The target is the manganese transport regulator from Bacillota.

Target sequence: MKENLHNIAFSKEHYIETIYILLKEKDRVYNKDIVEYLELSKASVSVAVNKLIQEEYAYRENRSIKLTSKGIRVGKELYKKHIFLTDLFLKLGIDQKEAEKQACEIEHILSDNTFNKIKDFMCKNNQ

Starting minibinder sequence: QAESRRAIRRAVLKLMIKATKEYRKKLRKAREQGDGWGPEYIDKKLERLESIEKLFRDALKKQ

Computed backbone of the complex, before any changes:
Amino acid sequence: MKENLHNIAFSKEHYIETIYILLKEKDRVYNKDIVEYLELSKASVSVAVNKLIQEEYAYRENRSIKLTSKGIRVGKELYKKHIFLTDLFLKLGIDQKEAEKQACEIEHILSDNTFNKIKDFMCKNNQ
Amino acid sequence: QAESRRAIRRAVLKLMIKATKEYRKKLRKAREQGDGWGPEYIDKKLERLESIEKLFRDALKKQ
């Protein structure tokens, strides 16, 4: 039971991070932007956004999607991992487009323990 | 410095492969049980992580 809820929470975090990233790139974010970014159906995105609003991570302002303070805190933490992993992939020799794409897919699957181990290895390298 | 970077590259790739394998197992379990968000996210994620895991393994072989 709790394992299923935990997996649902991971989906929620990916949606929040997506909205956070899109809001850094655009003045206004709509459901269609999330559909294009995540490549999921309109129906799935609609259900997810409504759940985020019900749980007070997001709200609507003239049909556009904004994040609450609660949503921003979650998105900001995930975005820090995104930036670090993108830079890591570039240093591993992955090109810019692929590095950003793969960072988006990986950042929320790493446990804090694994992420910290990777950071420790990078600090020891002294670049 | 080249040997140090190579050693770190290998260590990071091994950690990434392990994390990806563990997460794919969690996703398959979650897909079997179903959730209120639907299976589409899980199916898409499994497809992408499978490709990414292969990329990490291929990179590790190059040494």

Every structure and binding outcome described here is a computational prediction, not a measurement.

## Trial 1: I52->A

Binder I52, in helix 2, packs against target Q102, E105 and I106. The predicted affinity conferred by I52->A exceeds that of the starting design, and this variant becomes the current lead. A52 only grazes Q102 and I106, while binder L55 gains contact with target E98. A smaller side chain may let the helix settle more comfortably against this partly polar surface.

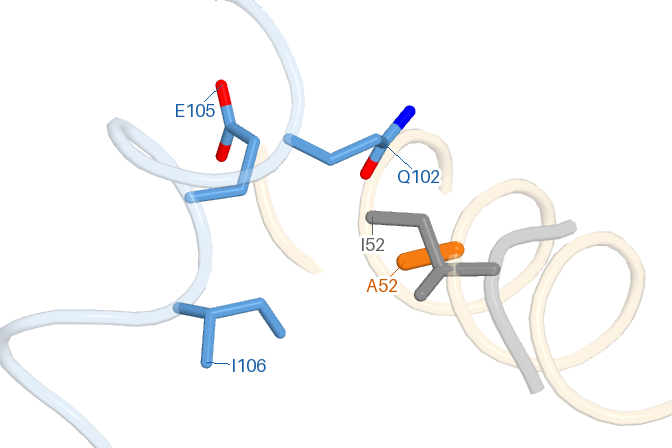
I52->A beside target Q102, E105 and I106, with the old side chain gray, the new one orange and target residues blue. Only one of the repeated predictions is pictured each time, with dashes for its possible hydrogen bonds; the text counts only contacts that most of the models share.

## Trial 2: L15->F

Binder L15, in helix 1, rests on target F121. The L15->F variant's modelled binding parallels that of the current lead, which stands. F15 contacts target T114 and I118 instead, but binder V12, M16 and K45 each lose an interaction. Gains and losses seem to cancel.

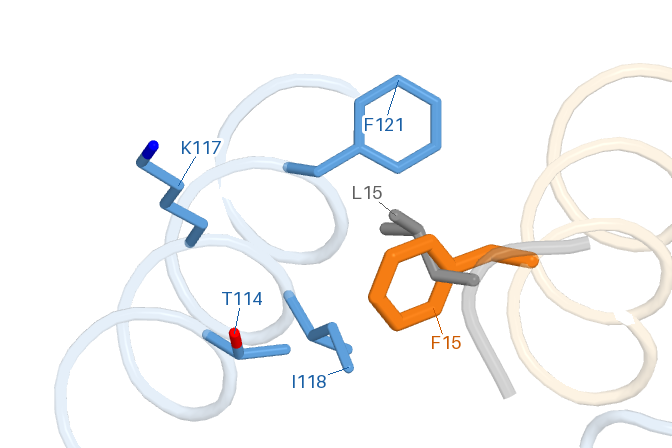
L15->F with target T114, K117, I118 and F121.

## Trial 3: K45->H

Binder K45, in helix 2, forms a salt bridge with target E105 and hydrogen bonds to its backbone and to H108. K45->H is predicted to render the binder less potent than the current lead and is dropped. H45 still hydrogen-bonds to E105 but loses the salt bridge and the H108 contact, probably because histidine is shorter and mostly uncharged.

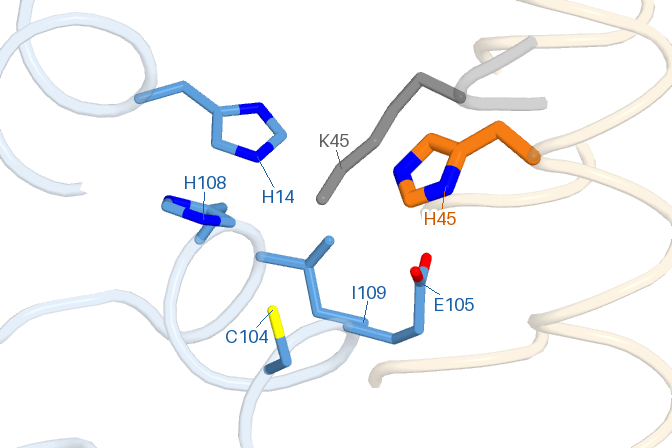
K45->H with target H14, C104, E105, H108 and I109.

## Trial 4: K44->E

Binder K44, in helix 2, lies against target E39 and L40. Against the current lead, the K44->E variant loses heavily on predicted affinity and is discarded. No reliable bound arrangement emerges, so its contacts are unknown. Repulsion between the new carboxylate and target E39 is a plausible cause.

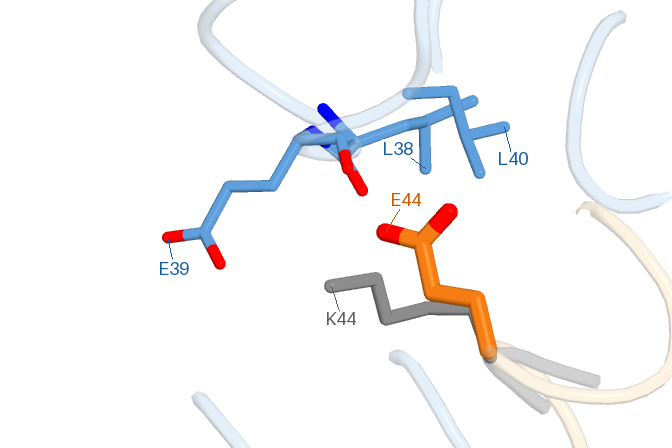
K44->E, overlaid on the earlier design's pose, with target L38, E39 and L40.

## Trial 5: I8->F

Binder I8, in helix 1, touches target F121 and N125. The computed affinity conferred by I8->F exceeds that of the current lead, and the mutation is carried forward. F8 packs against target F121 and M122, and binder L15 gains target T114 and I118, although binder V12 leaves I118. The broad aromatic ring likely suits this nonpolar patch better than a branched aliphatic chain.

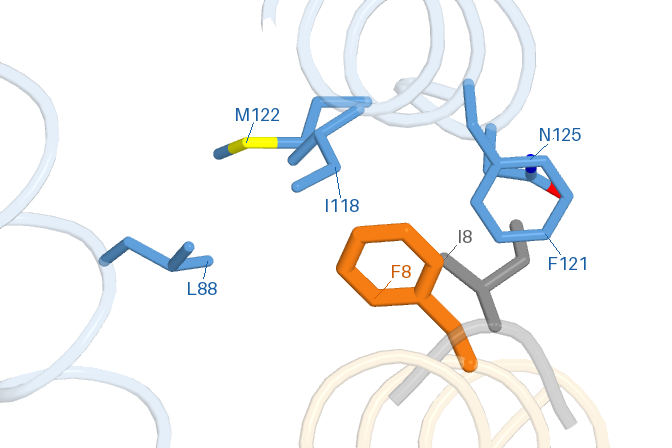
I8->F with target L88, I118, F121, M122 and N125.

## Trial 6: K44->I

Binder K44 contacts target E39 and L40. The K44->I variant's predicted binding parallels that of the current lead, so lysine stays. I44 packs against target F10 and L40, and binder R48 gains a hydrogen bond to the target E39 backbone. A positive charge thus appears dispensable here when nonpolar packing replaces it.

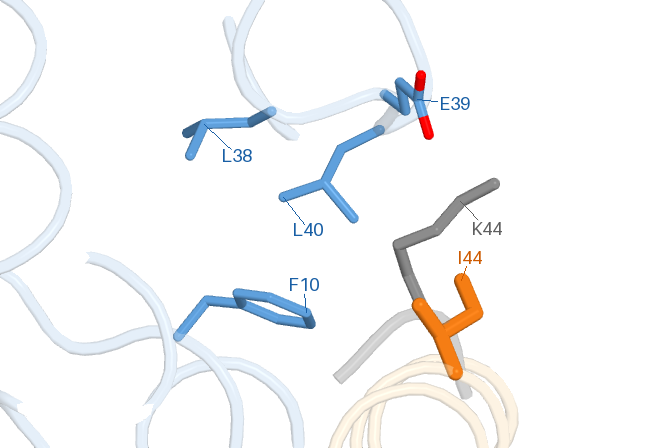
K44->I with target F10, L38, E39 and L40.

## Trial 7: F8->L and L55->A

Binder F8 sits on target F121 and M122, while binder L55, in helix 2, covers target I94, E98 and Q102. Together, F8->L and L55->A are expected to render the binder far less potent than the current lead, and neither is kept. L8 retains both partners and adds N125, whereas A55 reaches only E98. Losing the ring and uncovering I94 could both contribute, but this trial cannot separate them.

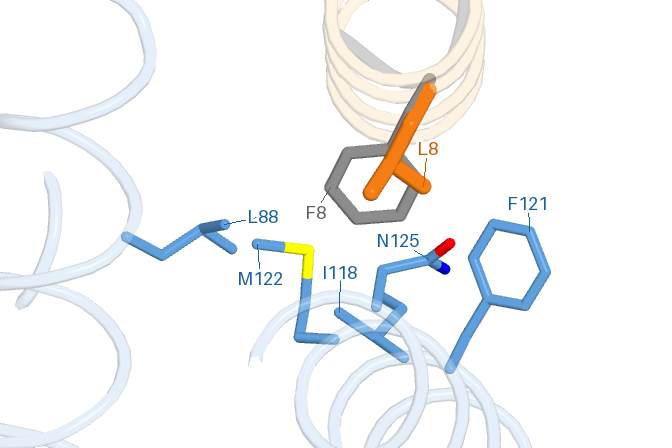
F8->L with target L88, I118, F121, M122 and N125.

## Trial 8: S4->E and F8->I

Binder S4, in helix 1, has no stable target contact, and binder F8 meets target F121 and M122. Against the current lead, the S4->E and F8->I variant loses on modelled affinity and is set aside. E4 likewise makes no lasting contact, and I8 returns to target F121 and N125. The result fits the earlier preference for phenylalanine, though an effect of E4 cannot be excluded.

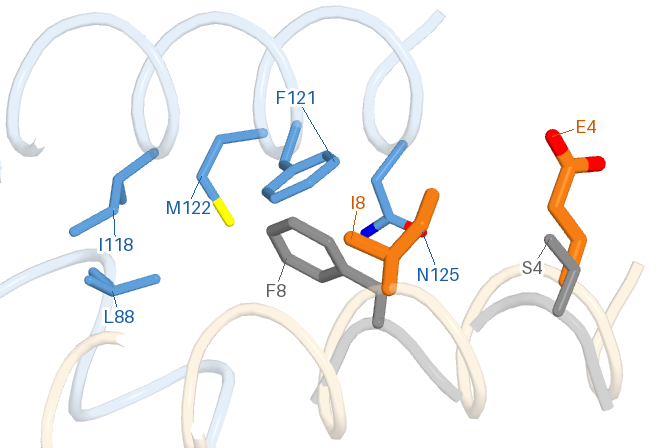
F8->I and S4->E with target L88, I118, F121, M122 and N125.

## Trial 9: Y23->H and L55->V

Binder Y23, in helix 1, packs against target F10 and I109, and binder L55 against target I94, E98 and Q102. The predicted affinity conferred by Y23->H with L55->V exceeds that of the current lead, and both are adopted. Each new residue keeps the same partners, and binder A59 now touches target I94. Slightly smaller side chains may allow a closer fit, but neither mutation can be credited alone.

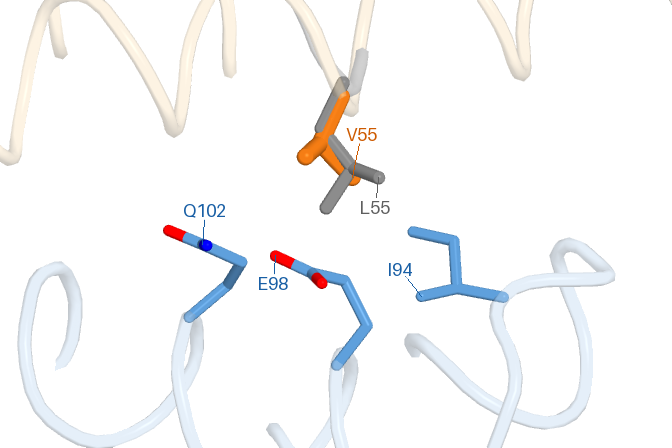
L55->V with target I94, E98 and Q102.

## Trial 10: Q33->H

Binder Q33, in helix 1, makes no persistent contact with the target. The Q33->H variant's computed binding parallels that of the current lead, which is retained. H33 also finds no steady partner, suggesting that this position contributes little to the interface.

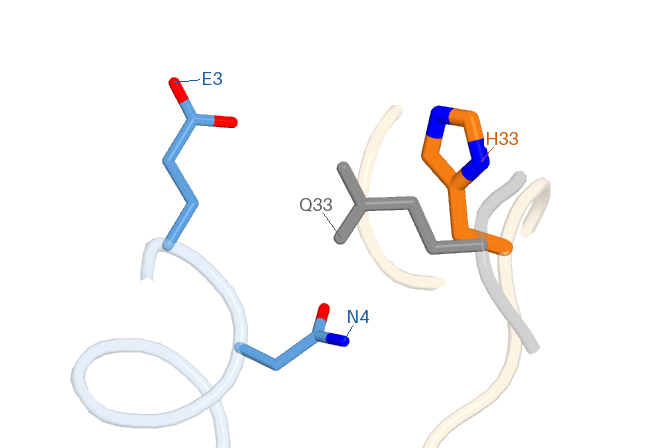
Q33->H with target E3 and N4.

## Trial 11: R5->N

Binder R5, early in helix 1, leans on Q127, the target's last residue. R5->N is predicted to leave the binder about as potent as the current lead and is not taken up. N5 merely brushes target N125, so the peripheral arginine contact probably matters little.

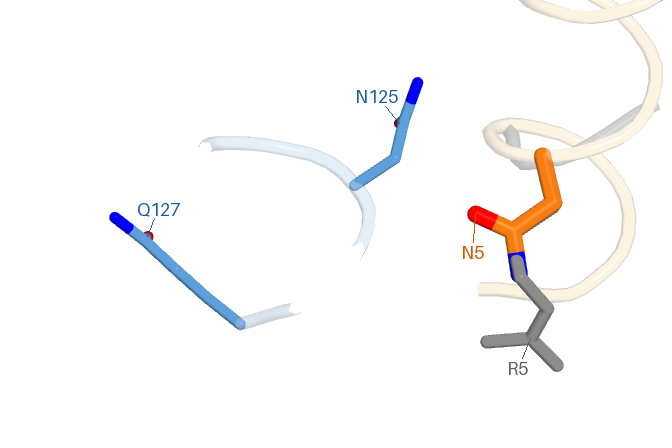
R5->N with target N125 and Q127.

## Trial 12: F56->Q

Binder F56, in helix 2, packs against target F89, I94 and I106. Against the current lead, the F56->Q variant loses by a wide margin on predicted affinity and is rejected. Q56 gives up all three contacts and hydrogen-bonds to target Q102. That polar interaction apparently cannot repay the loss of a ring buried among hydrophobic side chains.

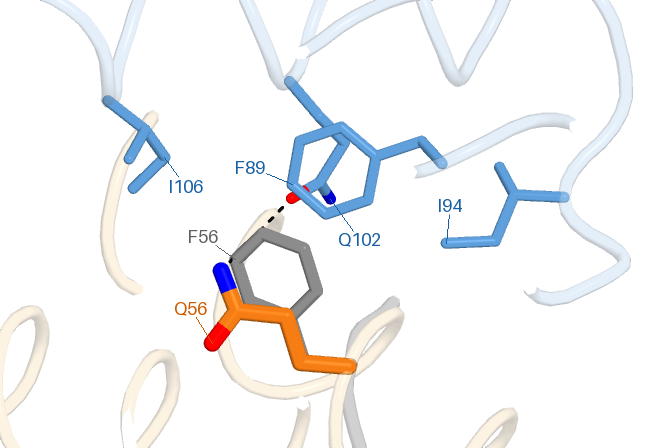
F56->Q with target F89, I94, Q102 and I106.

## Trial 13: K44->F

In the current lead, binder K44 packs against target E39 and L40 and forms a salt bridge with E39. The modelled affinity conferred by K44->F trails that of the lead, so lysine remains. F44 contacts target H14 and L40 and abandons E39. Since isoleucine was tolerated in an earlier lead, the ring's bulk or shape may matter more than the lost charge.

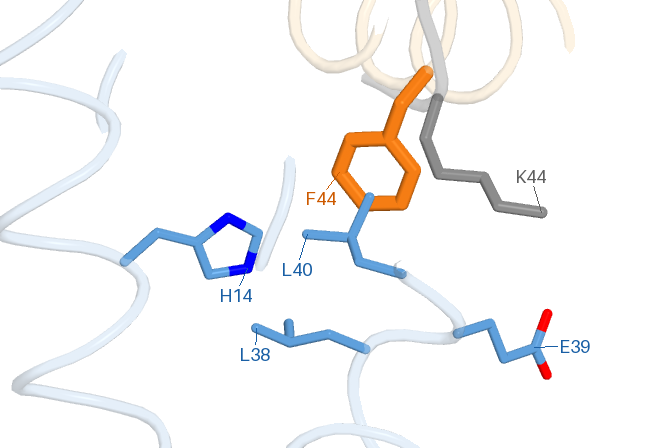
K44->F with target H14, L38, E39 and L40.

## Trial 14: V12->I

Binder V12, in helix 1, contacts target L88 and L92. The V12->I variant's predicted binding parallels that of the current lead, and valine is kept. I12 preserves both contacts and also reaches target I118. This hydrophobic site seems to accommodate the extra carbon without rewarding it.

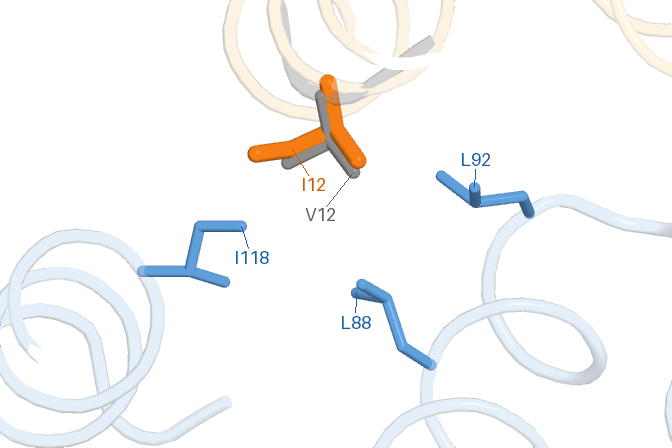
V12->I with target L88, L92 and I118.

## Trial 15: E40->D and A59->Q

In helix 2, binder E40 packs against target L40 and S41 and hydrogen-bonds to S41 and S44, while binder A59 touches target I94. E40->D with A59->Q is expected to leave the binder about as potent as the current lead, which stands. D40 preserves the hydrogen bonds. Q59 packs along target L92, G93 and I94 and bonds to the L92 backbone, as binder Q63 loses its own bond there. This looks like an even exchange, although opposing effects of the two mutations are possible.

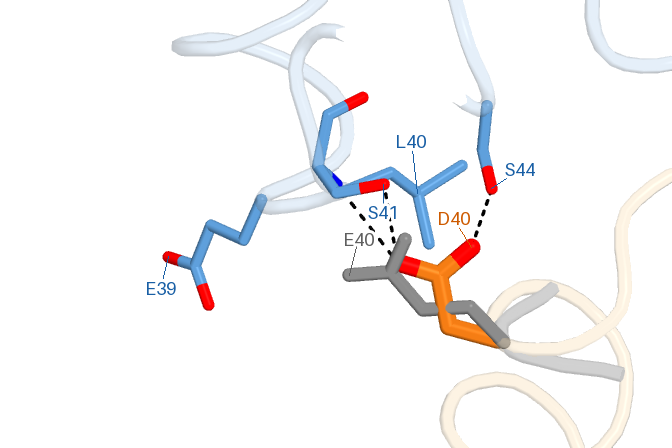
E40->D with target E39, L40, S41 and S44.

## Trial 16: A59->L

Binder A59 rests against target I94. Against the current lead, the A59->L variant loses on computed affinity and is dropped. L59 still contacts only I94, while binder L15 loses target T114 and I118 and binder V55 loses target E98. Despite new contacts near the start of helix 1, the branched side chain may shift the binder into a poorer fit.

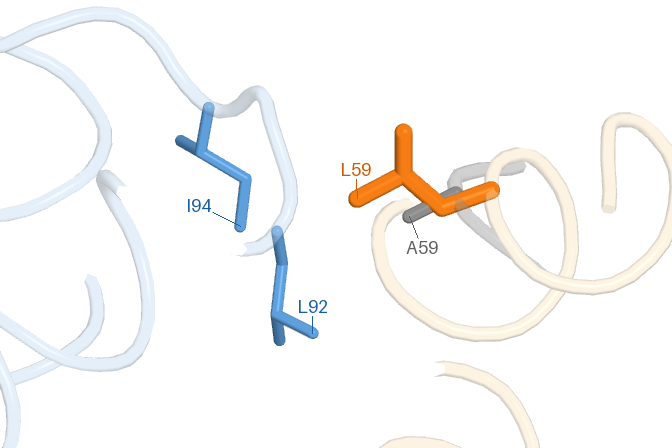
A59->L with target L92 and I94.

## Trial 17: A59->D

The methyl group of binder A59 meets target I94. The predicted affinity conferred by A59->D falls far below that of the current lead, so alanine stays. D59 scarcely reaches I94, and binder V55 again loses target E98. A short, charged side chain is probably costly beside nonpolar I94, and acidic E98 may also repel it.

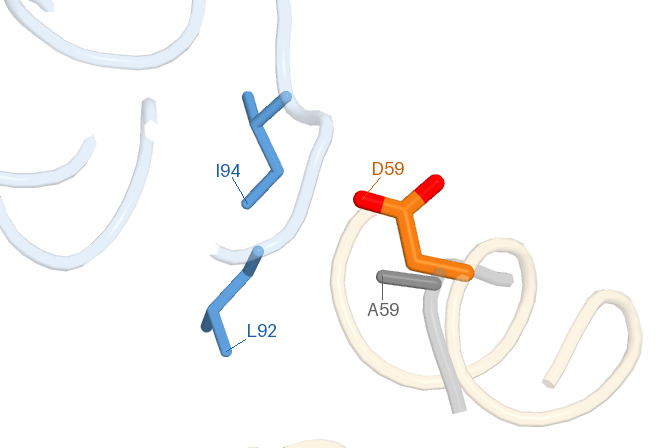
A59->D with target L92 and I94.

## Trial 18: F8->L

Binder F8 now contacts target F121, M122 and Q127. The F8->L variant's modelled binding underperforms that of the current lead, and phenylalanine is retained. L8 touches target F121 and N125, while distant binder A59 and Q63 lose their holds on target I94 and L92. Tested alone, this mutation supports the inference that position 8 favors an aromatic ring over an aliphatic chain.

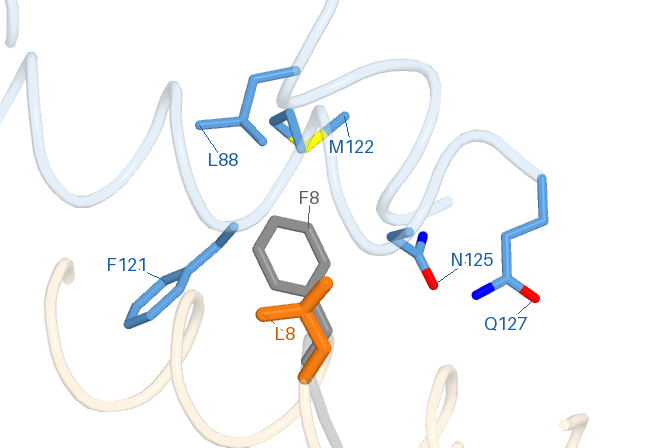
F8->L with target L88, F121, M122, N125 and Q127.

## Trial 19: K26->A and F56->M

Binder K26, in helix 1, has no steady partner, whereas binder F56 engages target F89, I94 and I106. K26->A with F56->M is predicted to render the binder less potent than the current lead, and both are left out. A26 only skims target N7, and M56 keeps F89 alone. Methionine may fill the site less completely than phenylalanine, though its effect is not isolated.

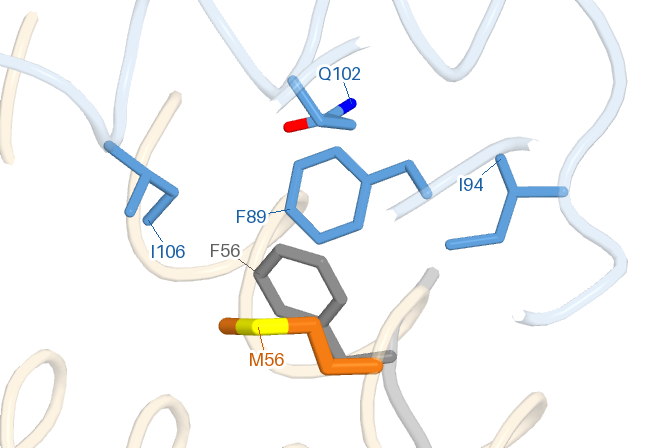
F56->M with target F89, I94, Q102 and I106.

## Final design and target preferences

The best design is the lead from trial 9, carrying I8->F, Y23->H, I52->A and L55->V. It is predicted to bind far better than the starting design, with a confidently modelled interface.

Final sequence: QAESRRAFRRAVLKLMIKATKEHRKKLRKAREQGDGWGPEYIDKKLERLESAEKVFRDALKKQ

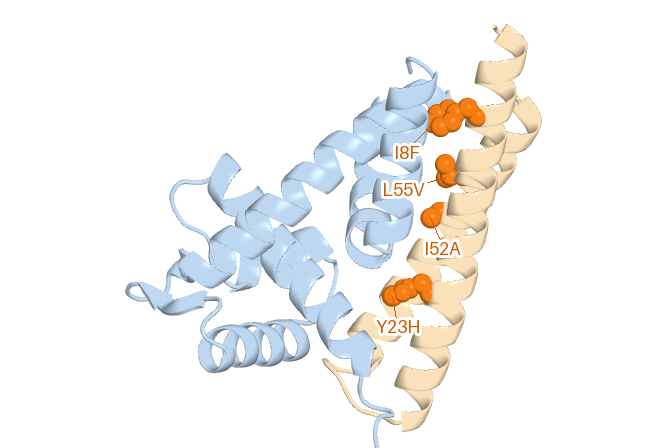
The final complex, with the target pale blue, the binder pale orange and side chains that differ from the start as orange spheres.

The predictions favor two aromatic anchors on the binder: F8 against target F121 and M122, and F56 against target F89, I94 and I106. Nonpolar binder residues 12, 15 and 16 extend this packing, with some latitude in size at 12 and 15. Alanine is favored over isoleucine at 52 and over leucine at 59, while binder H23 and V55 are supported only as a pair.

Among polar contacts, the predictions favor binder K45 reaching target E105 and H108, and accept either acid at binder position 40 beside target S41 and S44. Binder position 44 takes lysine or isoleucine. Binder W37 (against target Y15, K51 and neighbors), Y41 (bonded to target H14) and R48 (bridging target E39 and E105) also carry the modelled interface but were never varied.

The predictions most strongly disfavor an acid at binder position 44 or 59, glutamine at 56, and shrinking 8 and 55 together to leucine and alanine. They also disfavor phenylalanine at 44, histidine at 45, and leucine or isoleucine at 8.